# Fitting a minibinder to an Mrr-like domain

A tryptophan offers its broad aromatic ring from one helix of the target, a bacterial restriction system protein containing an Mrr-like N-terminal domain. A 69-residue minibinder, two helices joined by a loop, starts out lying across this ring and a long helix near the target's C-terminus. All structures and binding effects here are computed, not measured.

Target sequence: MPIPDFQSIMLPLLKLCDDGKEYTNREAIEALSQDFGLTEDEQKELLPSGQQCVFDNRVAWARAHMKMARLFENTRRGVFRITERGLDVLKKNPTEINLRFLRQFPEYEEAREKHKENRQQASSPEVEEQESENKTPAEQLEEAYQTLRNNLAREILTHSN

Starting binder: KKFTKEDFLRHLKDFERVIKKIRKVFEVFEEFEKDDPELDNVYVKEFIKLAKKKKDEVKEEIEEIWKKN

The predicted pose of the binder on its target:
């Protein structure tokens, strides 16, 4: 089974923390690896940069969004727990939590609107928003770099005899 | 149809746009980065620095190819 994308991690991560206990990101990663049934190879798979495991990066990014929506809060550096808002979400027994779901929360939507203002002169927002939904910043950067490298390879083939 | 110098420069511009987009995303998350070691500003800065280095290497390779032709 492929490593789940960061949006697919959100509901399981919220459910993991429903006991109200504090968690480190490492503890959450380990528990979710078991819940998702990740193989040993999947748990060890690295981003191409080699700086972090793919799954670790995706869990961290999911958590960052959920903190912005105030479903989690940090109790100290690197330690977080579910908020009362997060518990209220679980009481409604949602089938999925994703970025569109998070837009219902005012703190999250306010942050999105500030981000849109900074980009307004750049491009159409609808295509860009959809393109980025399932990838972390690290994954987006790596994909863009591969695109640039592929273009270089095409240029080399054009100019080699 | 030949891959032109302008096509390549457009792709470099697109890559720089992605770098800028990522930086702006982390500006929005700045408050939360301080509390999350996995997302802290040092990690992001090193990743962007690496990406810029790789972009410059690709640019130099292409310019060397253009010198030969």
């Amino acid at each position: 089974m492929p490593i789940p994308d960061f949006q697919s991690i959100m509901l399981p991560l919220l459910k993991l923390c429903d006991d109200g206990k504090e968690y480190t990101n490492r503890e959450a990663i380990e528990a979710l690896s078991q819940d998702f049934g990740l193989t040993e190879d999947e748990q060890k798979e690295l981003l191409p940069s080699g700086q972090q495991c793919v799954f670790d990066n995706r869990v961290a990014w999911a958590r960052a969004h959920m903190k912005m929506a105030r479903l989690f809060e940090n109790t100290r550096r690197g330690v977080f727990r579910i908020t009362e808002r997060g518990l209220d979400v679980l009481k409604k027994n949602p089938t999925e939590i994703n970025l569109r779901f998070l837009r219902q929360f005012p703190e999250y939507e306010e942050a999105r609107e500030k981000h849109k203002e900074n980009r307004q002169q750049a491009s159409s927002p609808e295509v860009e928003e959809q393109e980025s939904e399932n990838k972390t910043p690290a994954e987006q950067l790596e994909e863009a770099y591969q695109t640039l490298r592929n273009n270089l390879a095409r240029e080399i083939l054009t100019h080699s005899n | 149809k030949k891959f032109t110098k302008e096509d390549f420069l457009r792709h470099l511009k697109d890559f720089e746009r992605v770098i800028k987009k990522i930086r702006k995303v982390f500006e929005v998350f700045e408050e939360f980065e301080k509390d999350d070691p996995e997302l802290d500003n040092v990690y992001v800065k090193e990743f962007i620095k690496l990406a810029k280095k790789k972009k410059d290497e690709v640019k130099e390779e292409i310019e060397e190819i253009w010198k030969k032709n």

Each variant is made from the template, meaning the best design so far.

## Around the binder's turn

Problem. Binder I22 rests on target P137 and L141, while binder F29 sits against the tryptophan, W61, along with A64, H65 and M68. Do I22T and F29Q bring about stronger predicted binding than the template's?

Solution. No, predicted binding weakens greatly, and no reliable pose emerges. Both edits put polar groups on largely nonpolar surfaces, a likely cost that cannot be divided between them.

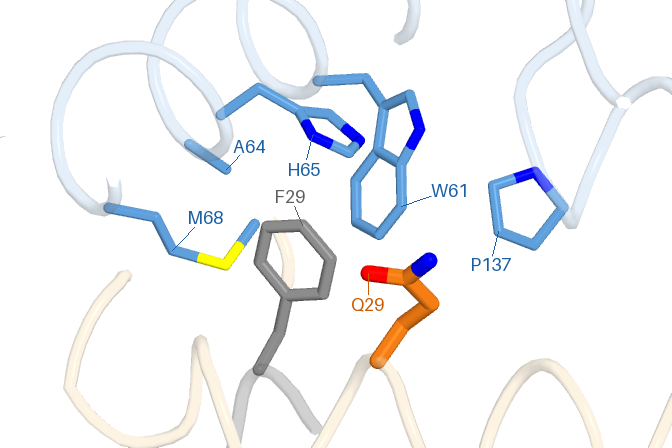
F29Q beside target W61, A64, H65 and M68, with the old side chain gray, the new one orange and target residues blue. The close-ups each come from a single predicted structure, whose polar contacts are dashed; the text counts only contacts that most of the models share.

Problem. Binder F32 lies against target K67 and M68. Is F32W a predicted upgrade over the template?

Solution. No, it is a predicted downgrade, with the binder's placement uncertain. The larger ring may not fit where phenylalanine does.

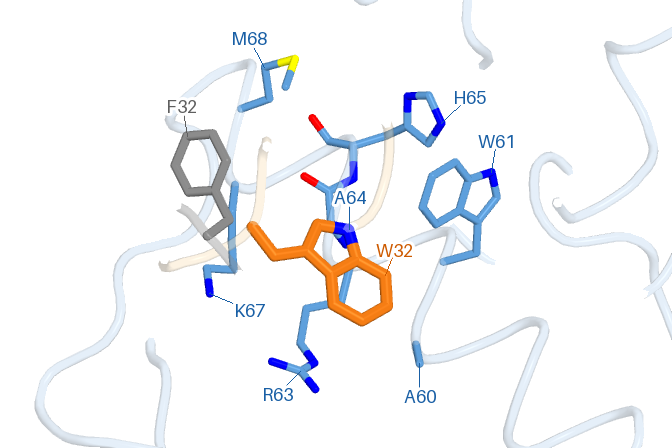
F32W, laid onto the template's pose, near target W61, K67 and M68.

Problem. Binder E38 touches target N25. Does the E38L variant lose predicted affinity?

Solution. Yes, computed affinity is lost, and the pose is unsettled. Leucine probably makes a poorer neighbour for asparagine's polar amide.

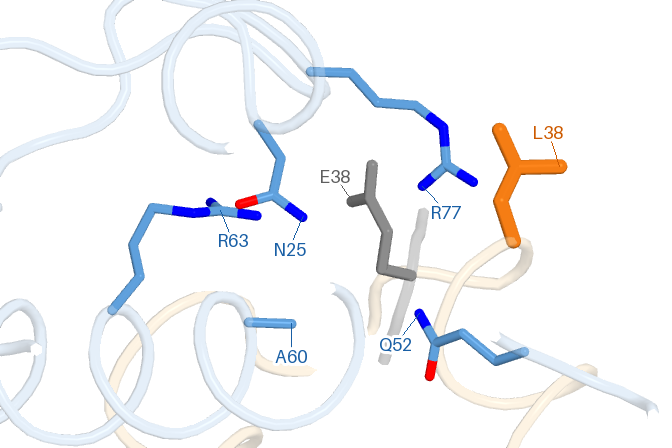
E38L, laid onto the template's pose, near target N25, R63 and R77.

## The target's long helix

Problem. Binder F15 nestles among target L141, A144, Y145 and L148. Does F15H strengthen modelled binding?

Solution. No, modelled binding weakens sharply, leaving no dependable pose. Histidine keeps a ring, but is probably too polar for this hydrophobic stretch.

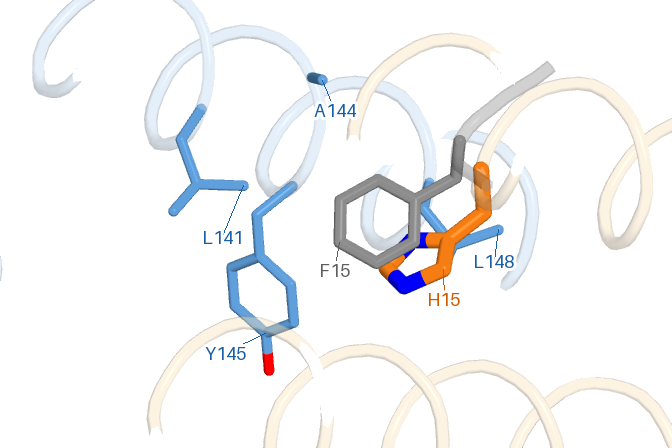
F15H, laid onto the template's pose, with target L141, A144, Y145 and L148.

Problem. Binder D35 grazes target R77, and binder N69 hydrogen-bonds to target H159 at the far end of the long helix. Is D35L with N69D a predicted upgrade?

Solution. No, the pair is a predicted downgrade with no clear placement. Removing a negative charge near arginine or altering the hydrogen bond could each contribute.

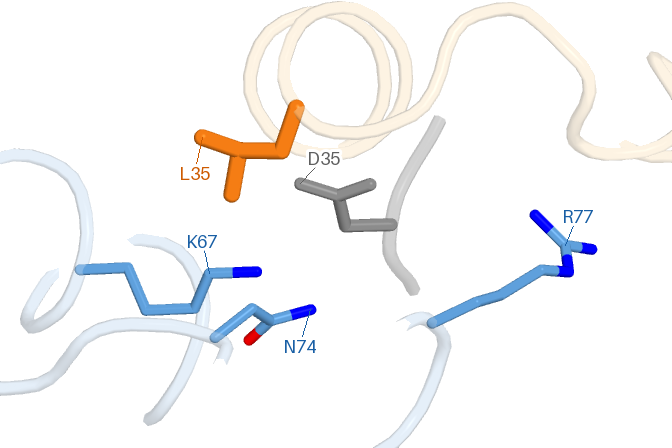
D35L, laid onto the template's pose, near target K67, N74 and R77.

## The connecting loop and the tryptophan patch

Problem. Binder D36 forms salt bridges with target R63 and K67, while binder D40 has no consistent partner. Does the variant with D36L and D40P lose predicted affinity?

Solution. No, predicted affinity is about preserved, and the template stays. The binder sits differently, with L36 on target W61 and A64, and P40 on W61 and P137. New nonpolar contacts may offset the lost salt bridges.

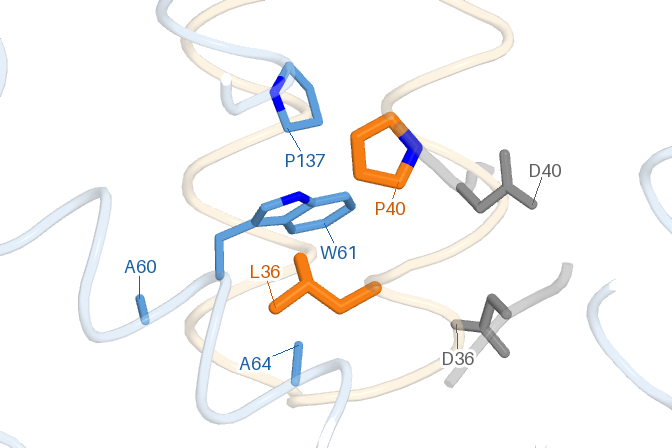
D36L and D40P, with the template laid onto the new pose, near target W61, A64 and P137.

Problem. Binder V18 touches target A144, and binder F29 occupies the W61 patch. Do V18L and F29W bring about stronger computed binding?

Solution. No, computed binding is much weaker, and the pose is unresolved. Both side chains grow, so crowding is plausible. Neither replacement of F29 comes alone, so its share remains unknown.

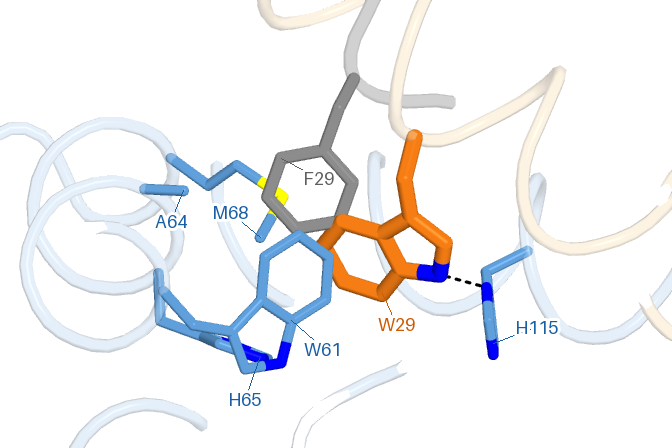
F29W beside target W61, A64, H65, M68 and H115.

Problem. Binder D40, early in the second helix, makes no lasting target contact. Is D40L a predicted upgrade?

Solution. Yes, it is a predicted upgrade, and D40L enters the template. The pose shifts and binder D35 gains a salt bridge to target K67, although L40 itself finds no steady partner. The benefit may be indirect, perhaps because leucine favors a helix more than aspartate does.

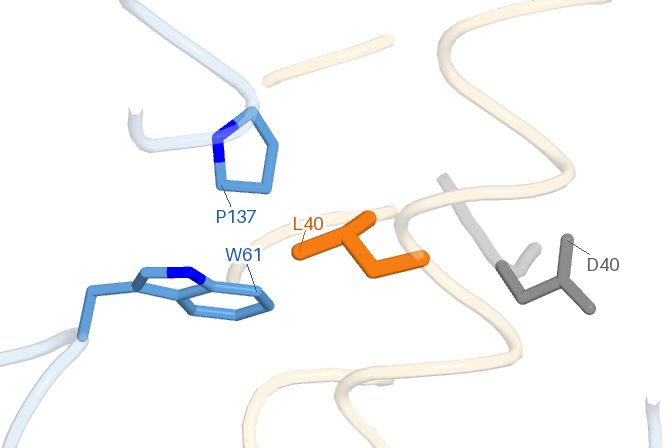
D40L, with the previous template laid onto the new pose, near target W61 and P137.

Problem. Binder D35 now pairs with target K67. Does the D35E variant lose predicted affinity?

Solution. Yes, predicted affinity drops. E35 keeps the salt bridge and also leans on K67, so the contacts do not explain the loss. The shorter aspartate may suit the loop's geometry better.

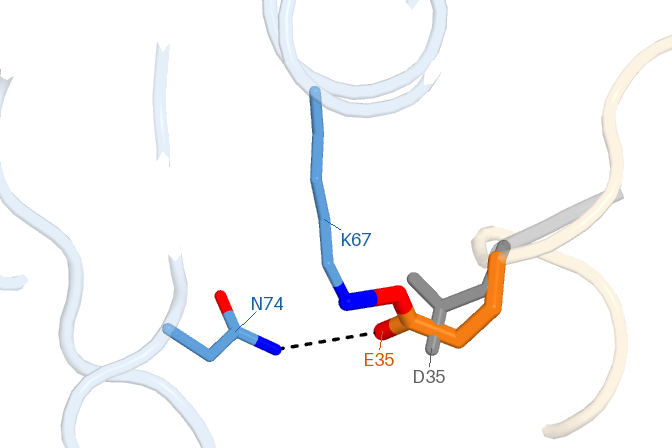
D35E beside target K67 and N74.

## Along the binder's helices

Problem. Binder K54 touched target Y145 at the start, but has no regular partner in the shifted template. Does K54Y strengthen predicted binding?

Solution. No, predicted binding falls steeply, with no trustworthy pose. No lost contact accounts for this, though a bulky ring might disturb how the helix settles.

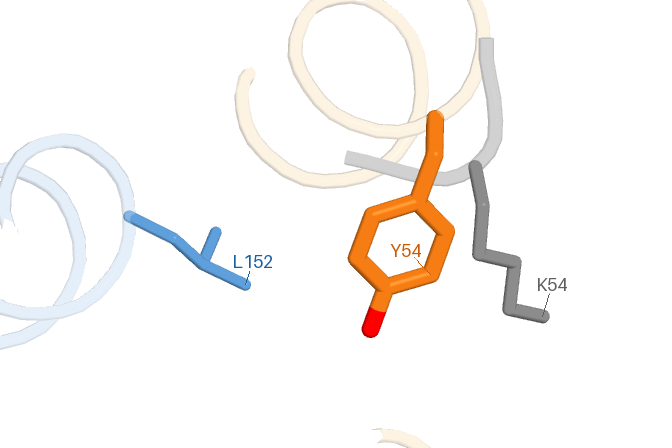
K54Y, laid onto the template's pose, near target L152.

Problem. Binder A51, originally against target L141, also lacks a steady contact now. Is A51I a computed upgrade?

Solution. No, it is a large computed downgrade, and the placement is uncertain. Isoleucine is bulkier and branches near the backbone, so it may crowd its surroundings or strain the helix.

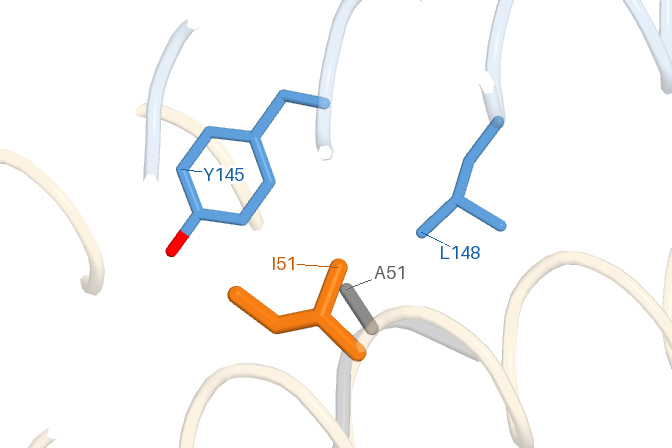
A51I, laid onto the template's pose, near target Y145 and L148.

Problem. Binder F26 rests on target P137, while binder P37 begins the second helix without a stable target contact. Does the variant with F26V and P37G lose predicted affinity?

Solution. Yes, much predicted affinity is lost, along with any clear pose. Valine may fall short of P137 and glycine may loosen the turn, but neither effect is isolated.

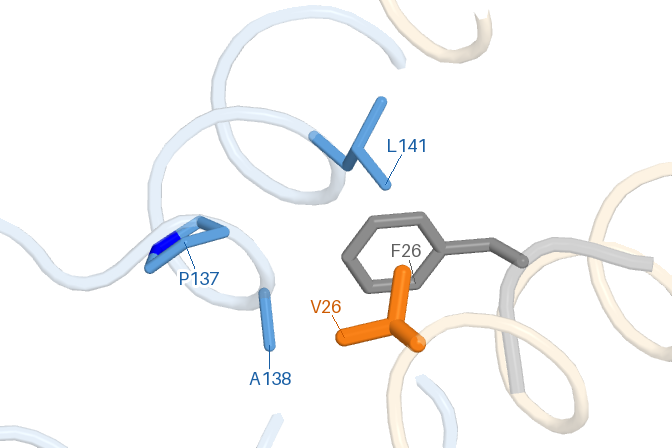
F26V, laid onto the template's pose, near target P137, A138 and L141.

Problem. Neither E16 nor E38 of the binder touches the target consistently in this template. Do E16K and E38D bring about stronger modelled binding?

Solution. No, modelled binding is far weaker, with no reliable placement. The template's contacts offer no explanation, although reversing one charge and shortening another acid might disturb longer-range attraction to basic target residues.

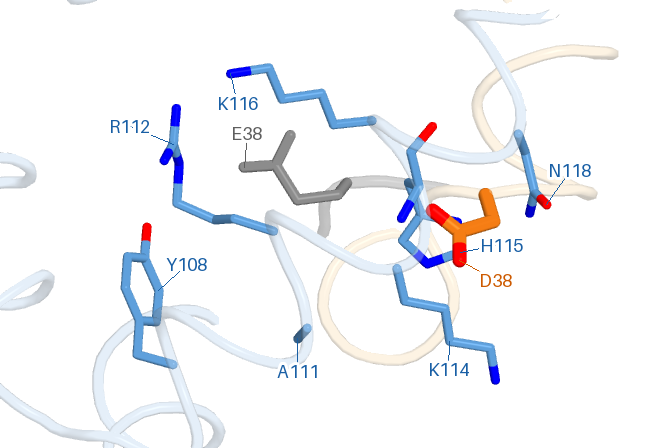
E38D, laid onto the template's pose, near target R112, K114, H115 and K116.

## The middle of the binder's first helix

Problem. Binder I22 began on target P137 and L141, and binder I65 on I156 and H159, but neither holds a steady contact now. Is I22L with I65T a predicted upgrade?

Solution. Yes, it is a large predicted upgrade, and both edits join the template. The pose shifts again, bringing L22 against target Y145. Binder E30 gains a hydrogen bond to target Q52, and binder D35 switches its salt bridge from K67 to R63. Binder R23 also approaches the like-charged target R149.

Leucine's shape may suit the tyrosine ring, while T65, still without a partner, may tolerate solvent better than isoleucine. Neither edit can claim the gain alone.

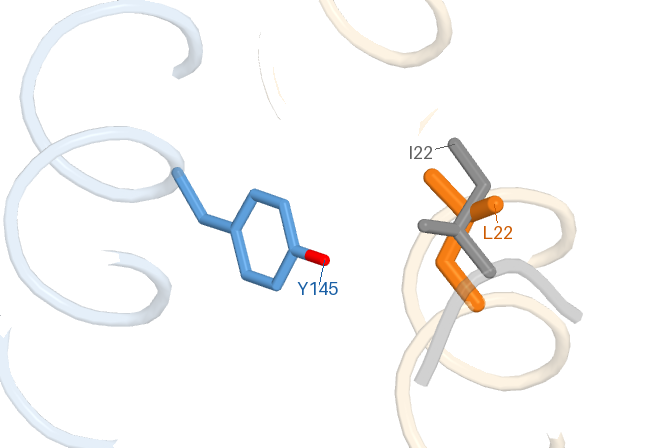
I22L beside target Y145.

Problem. Binder V25 started on target W61, and binder V28 on M68, A111 and H115, but both now lack regular partners. Does the variant with V25E and V28L lose predicted affinity?

Solution. Yes, predicted affinity drops heavily, and the pose becomes uncertain. Target contacts do not explain it. A new charge or extra bulk might upset the packing between the binder's own helices.

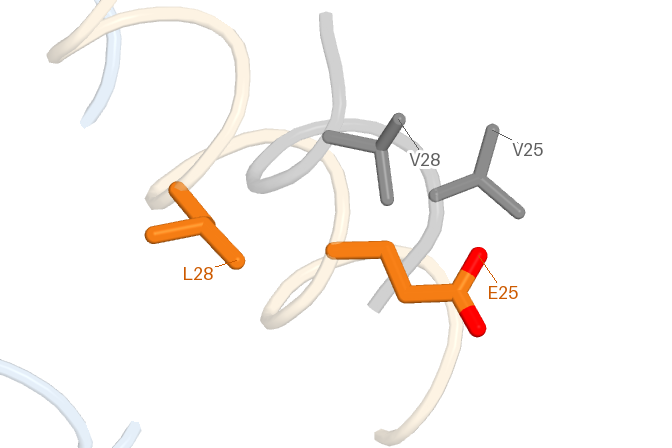
V25E and V28L, laid onto the template's pose, with no target residue close enough to draw.

Problem. Binder R23 touches target S49 and forms a salt bridge with E142, while lying near the positive R149. Does R23F strengthen predicted binding?

Solution. No, predicted binding weakens. F23 reaches target S49, A138, L141, E142 and Y145, and binder F26, E27 and D35 gain interactions with target A138, Q52 and K67, respectively. The salt bridge to E142 is apparently worth more than this broader contact.

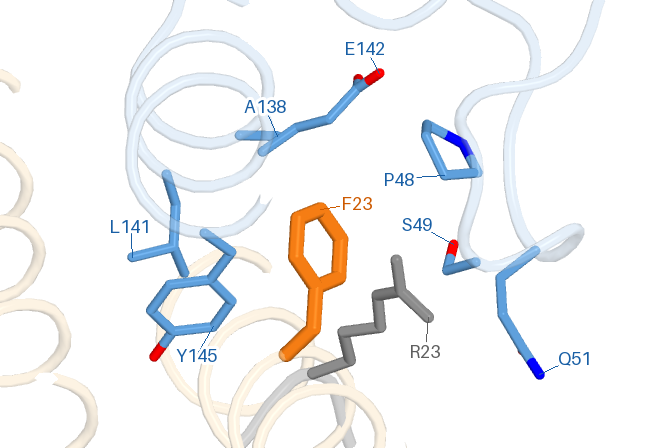
R23F among target S49, A138, L141, E142 and Y145.

## What this target wants

The best design overall carries I22L, D40L and I65T, and is predicted to bind far better than the start, in a confidently modelled pose.

Final binder: KKFTKEDFLRHLKDFERVIKKLRKVFEVFEEFEKDDPELLNVYVKEFIKLAKKKKDEVKEEIEETWKKN

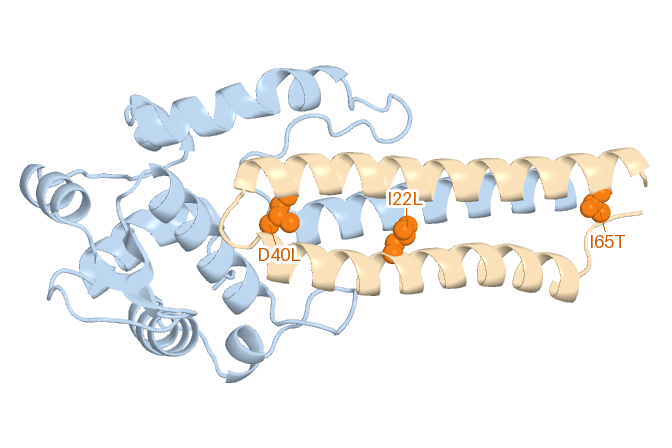
The final complex, with the target pale blue, the binder pale orange and side chains that differ from the start as orange spheres.

The predictions favor a hydrophobic face along the target's long helix. Binder F15 covers target L148, R149 and L152, binder I19, L22 and the small A51 meet Y145, and binder F26 and F47 meet L141. At the tryptophan patch, binder P37 and L40 end up against W61, where V25 and F29 were among the original partners.

Around this face, the predictions favor matched polar groups. Binder R23 pairs with target E142, and D35, better as aspartate than glutamate, pairs with R63. Binder E16 and E38 form salt bridges with target R149 and R119, while binder E30 hydrogen-bonds to Q52 and N57.

On the binder, they disfavor a polar ring at 15, extra bulk at 32 or 51, tyrosine at 54, and hydrophobic replacements for the charges at 23 and 38. Positions without target contacts also call for care, since edits there accompany both large predicted gains and large predicted losses.